The binder covers a patch of β-strands on the transcobalamin-like C-terminal domain-containing protein from Enterococcaceae, together with the neighbouring loops and a small stretch of helix. The strands present aromatic and aliphatic side chains, and many of the residues around them are polar or charged.

Target sequence: MKKLNRLVLGATLIVTLAGCGAKDSQKTTESSESSAKVSIVLKEENKEFDSKEVSVKEDAVLYDVLKDNYNIEDTKGFITSIDGHKQDEKANKYWLYTINGKQAEKGVQETNVSDGDNVVFDLSKLD

The starting design is a 65-residue minibinder that meets this surface mainly through helices 1 and 3: MPALIRFQKRLLKKIDKLAKRANPENRREARRVKRKLEALEGDDPDKAQEVLFMLAKVKRKVDNQ

Predicted structure:
Amino acid sequence: MKKLNRLVLGATLIVTLAGCGAKDSQKTTESSESSAKVSIVLKEENKEFDSKEVSVKEDAVLYDVLKDNYNIEDTKGFITSIDGHKQDEKANKYWLYTINGKQAEKGVQETNVSDGDNVVFDLSKLD
Amino acid sequence: MPALIRFQKRLLKKIDKLAKRANPENRREARRVKRKLEALEGDDPDKAQEVLFMLAKVKRKVDNQ
């Protein structure tokens, strides 16, 4: 009666089964791949329009996370649209982002995420 | 006209405006970002994003000074 090792399965909501192949119940050998839960919030002009928590591989590339979860348009990794919300260069309106409250300094193709990260994208003007 | 030149021109205008209202420390930072923006060459989206994000960081600092 000691098979309660998989007690809580999951509160994954979307695509919950995407990576759950072999449920080898519970012999848990530390896998070579670990998972991370990342919170992603989307805003436009500081007004939130989407929020979700996603499960990804530890140290996944943020660009890949975005492509898997949103409708992304970009020019070689320079994001120009997320779910139809588009940059406007004439208005100096750009997709900017923070991780854990800190303004990003690199593009999404050069950024990895870790478990517990809170990523916020805001389509905002540089007035 | 190349897209990089328009990108540089628009953002140079913004950073010059930020520098005018920045305190001395933030003005030095704005000038550093301006130099990086002026130094952009070719089709390098990673560098362009980096400079854009540096500008956004300076704007945040200036807005909160």

All structures and binding effects described here come from computation, not from measurement. Each mutant is built on and compared with the parent, meaning the best design up to that point. Substitutions are always in the binder, and residues numbered 75 or higher belong to the target.

Gln49Tyr + Leu52Phe is flagged for a large predicted loss of affinity. In helix 3 of the parent, Gln49 hydrogen-bonds to the backbone of target Gly77, and Leu52 rests against Phe78, Tyr94 and Leu96. The mutant cannot be placed reliably on the target, so its contacts are unknown. Two added rings may crowd the interface, but this mutant does not separate their effects.

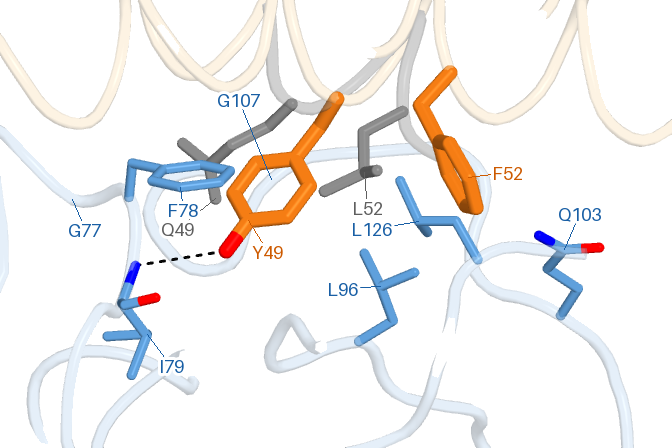
Gln49Tyr + Leu52Phe near target Gly77, Phe78 and Leu96, with old side chains in gray, new ones in orange and target residues in blue. These views use one predicted model apiece and draw its polar contacts as dashes; a bond that most other predictions lack is treated as absent in the text.

Carrying Leu11Lys, the modelled complex appears less stable than the parent's. Leu11, in helix 1, lies against target Tyr94. Lysine keeps that contact and adds hydrogen bonds to Asn92 and Tyr94, while binder Lys14 loses its packing with target Leu126. The new bonds probably do not repay the cost of partly burying a charge.

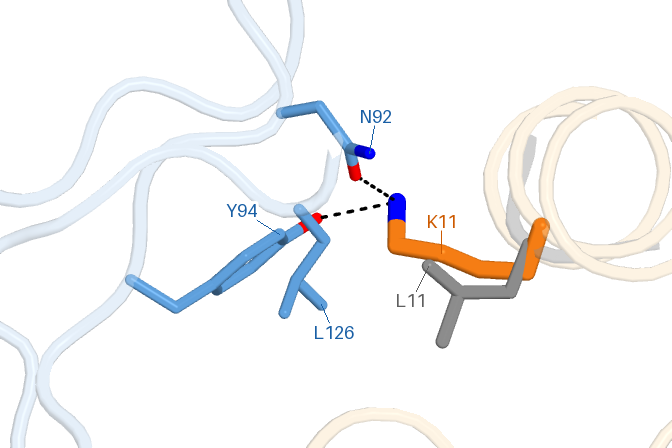
Leu11Lys beside target Asn92, Tyr94 and Leu126.

Pro45Met + Asp46Leu is predicted to make a better binder. At the start of helix 3, Pro45 touches only target Lys76, whereas methionine spreads across Thr75, Lys76 and Phe78. Asp46 sits close to the like charge of target Glu110, and the leucine that replaces it lies against Gly77 and Gln109. Binder Gln49 also gains a hydrogen bond to the backbone of Ile79. Broader packing and relief of repulsion may both contribute, and the pair is carried forward in the new parent.

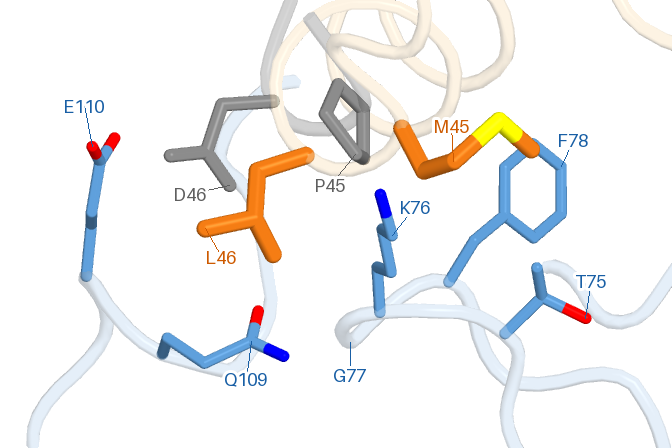
Pro45Met + Asp46Leu with target Thr75, Lys76, Gly77, Phe78, Gln109 and Glu110.

Once Phe7Val + Leu52Val is made, the binder is expected to grip the target far more loosely than the parent does. Phe7, in helix 1, contacts target Phe78 and Tyr94, but valine there meets only Glu89. Val52 keeps both of those aromatic partners and no longer reaches Leu96. Both substitutions remove nonpolar cover from the strands, a likely cause of the loss, though the share of each is unknown.

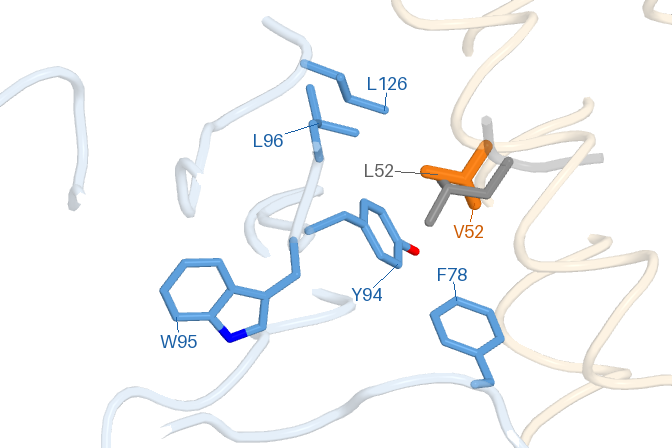
Leu52Val among target Phe78, Tyr94 and Leu96.

With Ala56Val, the predicted hold on the target is essentially unchanged. Ala56, in helix 3, touches target Leu96, and valine adds Gln103. Elsewhere, contacts are both gained and lost, with the hydrogen bond from binder Gln49 to Ile79 among the losses. The site seems to accept a slightly larger side chain without benefiting, and the parent keeps alanine.

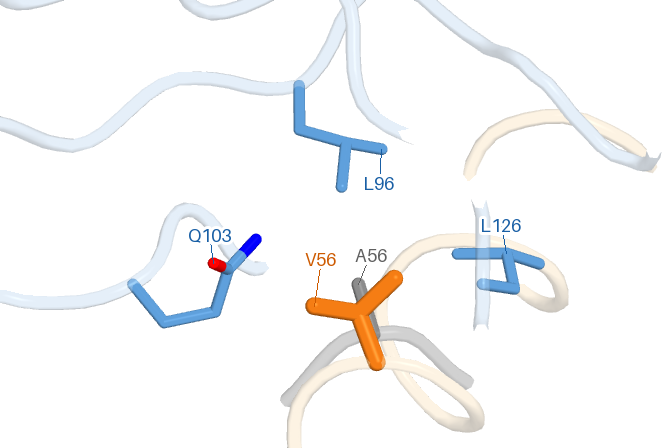
Ala56Val next to target Leu96, Gln103 and Leu126.

Under Met45Ile, computed affinity goes down sharply. Isoleucine touches the same target residues as methionine, Thr75, Lys76 and Phe78, so its own partners do not explain the drop. Next door, however, binder Leu46 comes away from Gly77 and Gln109, and Asp43, in the preceding loop, stops packing against Lys76. A β-branched side chain may change how this end of helix 3 sits.

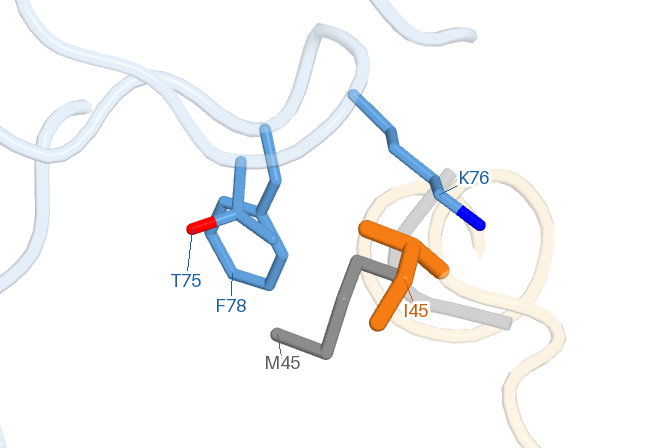
Met45Ile alongside target Thr75, Lys76 and Phe78.

Ala48Trp draws a flag for a large loss of predicted affinity. The methyl group of Ala48, in helix 3, sits against target Phe78, yet the much larger tryptophan only grazes that ring. Binder Asp43 and Leu46 also lose the packing they have in the parent. The indole presumably cannot fit the space and displaces its surroundings.

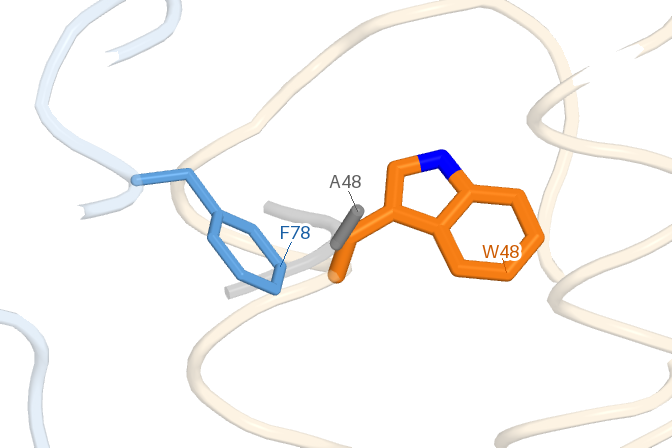
Ala48Trp and target Phe78.

Carrying Leu11Phe + Leu52Arg, the complex is predicted to be far less stable than the parent's. Both leucines contact target Tyr94 in the parent, and Leu52 also meets Phe78 and Leu96. No dependable bound arrangement emerges for the mutant. A charged arginine among these hydrophobic side chains is a plausible cause, but the ring at position 11 may contribute too.

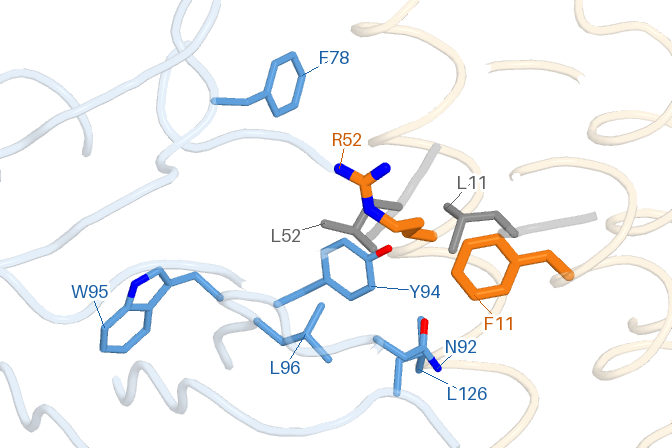
Leu11Phe + Leu52Arg near target Phe78, Asn92, Tyr94 and Leu96.

Leu11Met + Gln49Leu is probably a worse binder, going by the prediction. Methionine extends position 11 from target Tyr94 to Asn92 and Leu126 as well. Leu49 stays against Phe78 but cannot make the glutamine's hydrogen bonds to Gln109 and the backbone of Gly77 and Ile79. Losing those bonds may outweigh the added packing, although the pair alone cannot establish that.

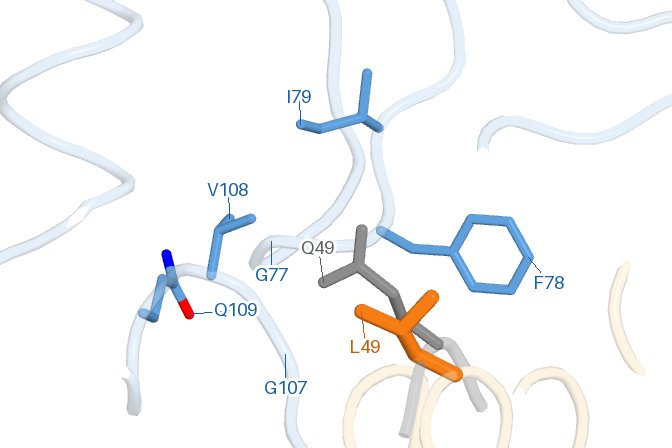
Gln49Leu with target Gly77, Phe78, Ile79 and Gln109.

Once Met45Asp is made, the modelled grip is much looser than the parent's. Aspartate hardly reaches target Thr75, Lys76 and Phe78, all of which methionine covers, and binder Asp43 and Leu46 lose packing as well. Despite the nearby lysine, this site seems to suit a long, flexible, nonpolar side chain much better than a short acidic one.

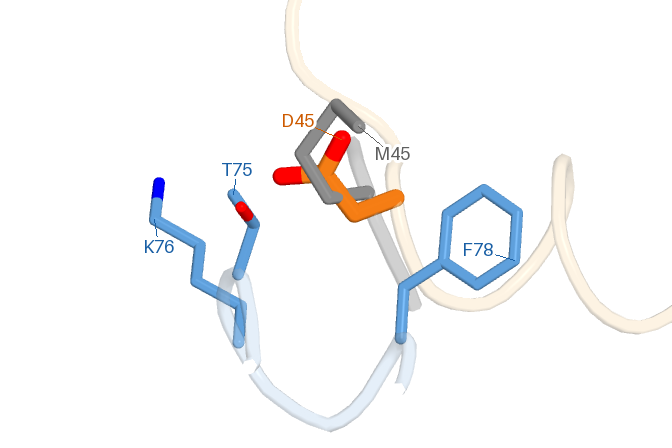
Met45Asp beside target Thr75, Lys76 and Phe78.

With Lys57Asn, the binder's predicted hold loosens. Lys57, in helix 3, lies along target Gln103 and forms a salt bridge with Glu105. Asparagine still touches Gln103 and hydrogen-bonds to Glu105, but a neutral amide is probably a weaker partner for that carboxylate than a positive charge.

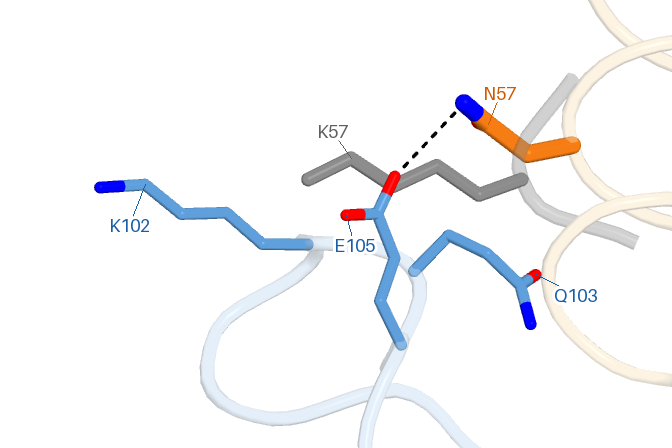
Lys57Asn near target Lys102, Gln103 and Glu105.

Under Leu52Phe, predicted affinity falls steeply. Phenylalanine keeps the leucine's contacts with target Phe78, Tyr94 and Leu96 and adds Leu126. In helix 1, however, binder Arg10 loses its packing with Lys90, and Leu11 parts from Tyr94. The ring may wedge the surfaces apart, so that an extra local contact comes at a cost to the wider fit.

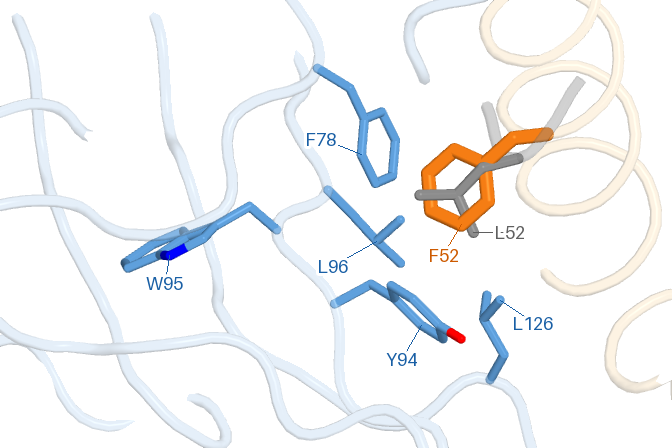
Leu52Phe among target Phe78, Tyr94, Leu96 and Leu126.

Leu11Met is flagged for a predicted gain in affinity. Methionine lies against target Tyr94 as leucine does, and binder Arg6 gains a salt bridge with Glu89. The flexible, uncharged chain may let helix 1 settle more favorably. The result also points to Gln49Leu as the likely liability in Leu11Met + Gln49Leu. Met11 is carried forward, joining Met45 and Leu46 in the parent.

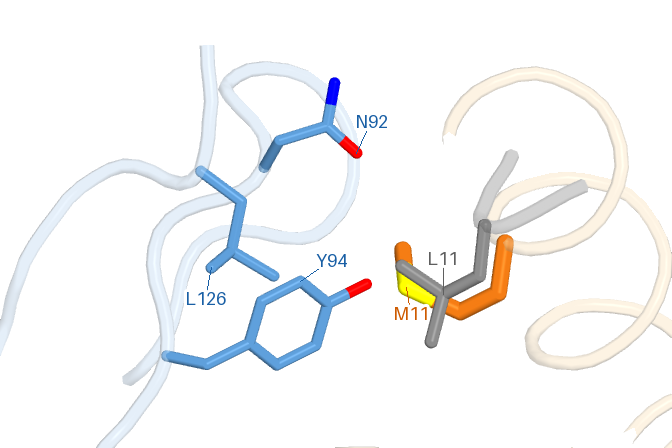
Leu11Met next to target Asn92, Tyr94 and Leu126.

Carrying Ala48Thr, the computed complex appears much less stable than the parent's. Threonine makes only marginal contact with target Phe78, where alanine packs directly, and binder Phe7 loses the same ring. Even a modest branched, polar side chain seems enough to disturb the fit around Phe78.

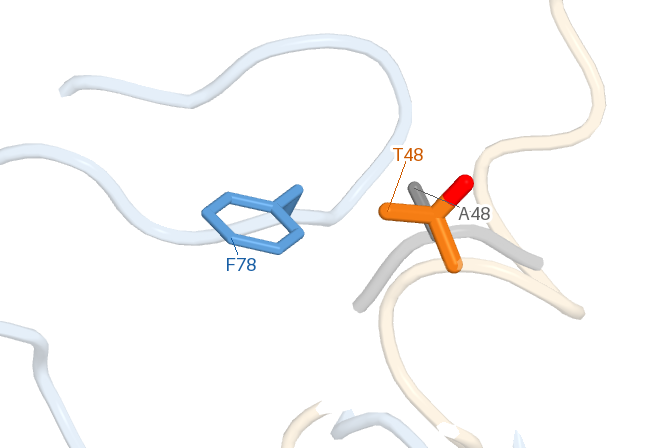
Ala48Thr and target Phe78.

Ala48Arg + Ala56Gly is predicted to make a worse binder. Arginine maintains the contact with target Phe78, whereas glycine all but gives up the one with Leu96. New contacts elsewhere, including a salt bridge from binder Arg32 to Glu105, may soften the loss. Bulk or charge at position 48, the missing methyl at 56 and glycine's low helix propensity are all possible causes.

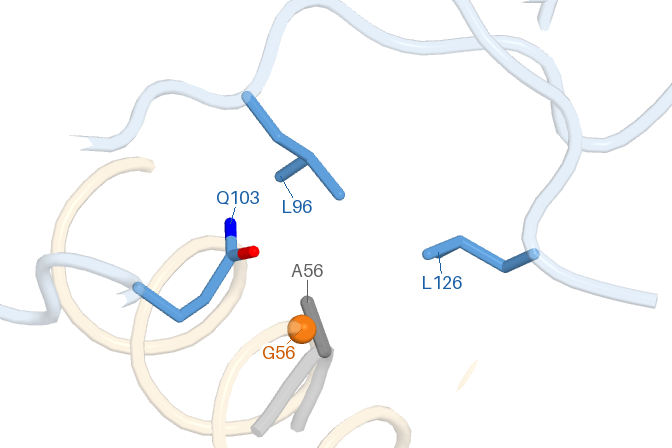
Ala56Gly with target Leu96, Gln103 and Leu126.

Once Lys59Gln is made, the binder is expected to grip about as tightly as the parent does. Both side chains, late in helix 3, rest against target Leu126, which suggests that this contact does not need a charge. The parent keeps lysine.

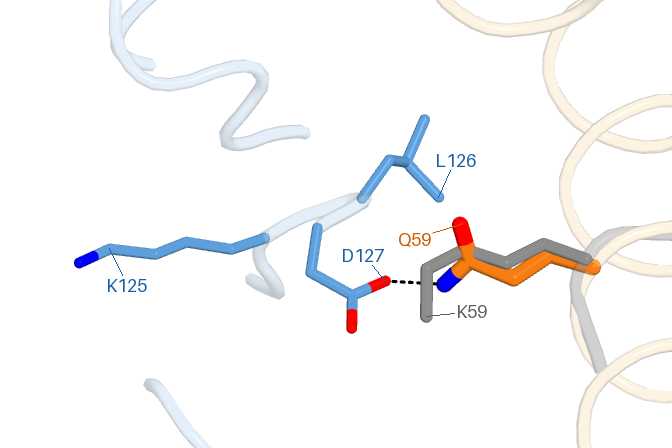
Lys59Gln alongside target Lys125, Leu126 and Asp127.

With Phe7Trp + Leu46Asn, the modelled hold loosens greatly. Tryptophan packs against target Tyr94 and hydrogen-bonds to it, but lacks the phenylalanine's contact with Phe78. Asn46 meets Glu110 in place of Gly77 and Gln109, and the salt bridge from binder Arg6 to Glu89 disappears. Both helices lose contacts, and either substitution could be responsible.

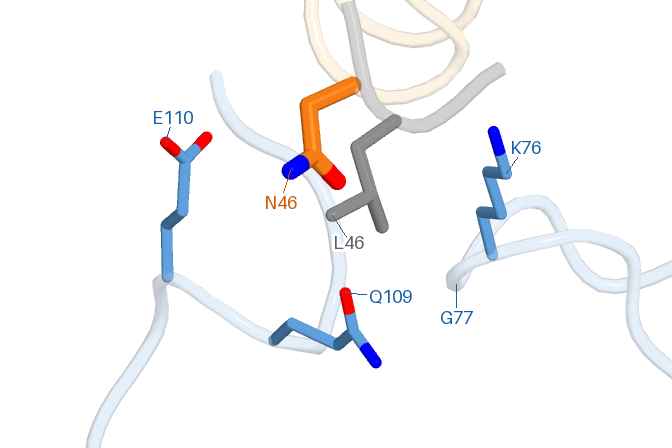
Leu46Asn near target Lys76, Gly77, Gln109 and Glu110.

Under Ala48Leu, computed affinity drops a long way. Leucine still contacts target Phe78, but binder Phe7 loses that ring and Arg6 loses its salt bridge with Glu89. Since leucine, threonine and tryptophan all fare badly here, size is a likelier problem than polarity. Arginine, tested only in a pair with a milder loss, may be better able to bend out of the way.

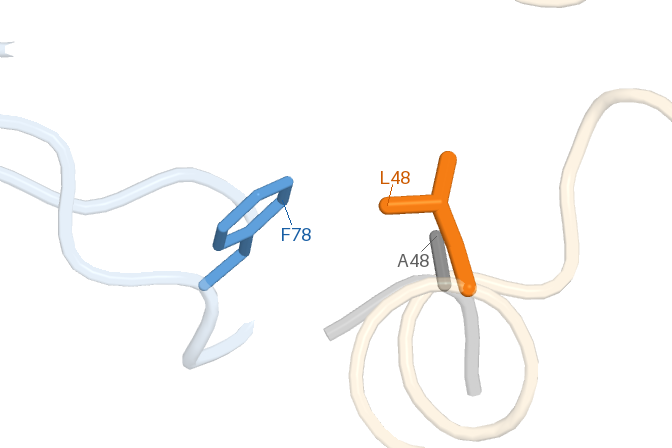
Ala48Leu and target Phe78.

Lys14Val is flagged for a gain in predicted affinity. In the parent, Lys14 of helix 1 only brushes target Leu126 and Asp127, whereas valine sits against Asn92. Binder Met11 now reaches Asn92 too, and Arg10 gains hydrogen bonds to Asn92 and the backbone of Lys90. The compact side chain may let helix 1 draw closer to this loop. Val14 is carried forward.

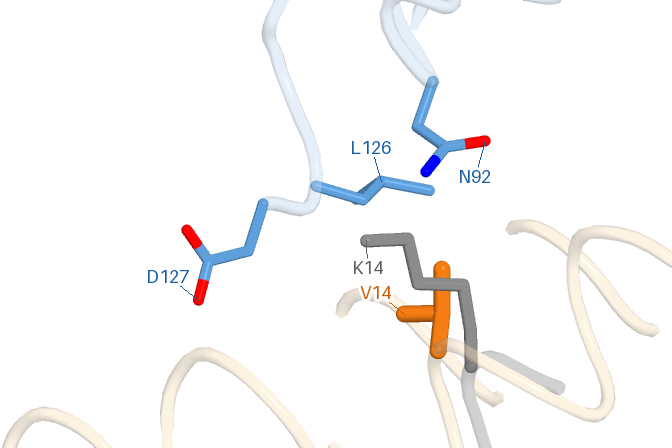
Lys14Val beside target Asn92, Leu126 and Asp127.

The best design of the series carries Leu11Met + Lys14Val + Pro45Met + Asp46Leu. It is predicted to bind far better than the starting design, and its interface is modelled with confidence.

Final sequence: MPALIRFQKRMLKVIDKLAKRANPENRREARRVKRKLEALEGDDMLKAQEVLFMLAKVKRKVDNQ

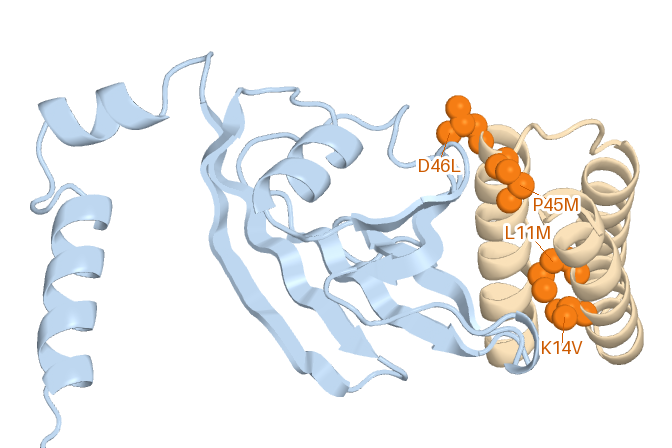
The whole final complex, with the target in pale blue, the binder in pale orange and the side chains that differ from the start as orange spheres.

The predictions favor a binder that covers target Phe78, Tyr94 and Leu96 with closely sized nonpolar side chains. Binder position 48 does best with alanine and position 52 with leucine. Phenylalanine at 7 spans both aromatic rings, although its replacements appear only in pairs. Along helix 1, the favored residues are methionine at 11 and valine at 14, near target Tyr94 and Asn92. Helix 3 does best when it begins with a long, unbranched methionine at 45 together with leucine at 46.

Around that core, the predictions favor polar residues with specific partners: glutamine at 49 for the backbone of target Gly77 and Ile79, and lysine at 57 for Glu105. Binder Arg6 and Arg10 add polar contacts with target Glu89, Lys90 and Asn92. Position 56 tolerates valine, and position 59 tolerates glutamine. The substitutions to avoid are anything larger than alanine at 48, an aromatic ring at 52, a β-branched or acidic residue at 45, lysine at 11, and those that remove the hydrogen bonds at 49 or the charge at 57.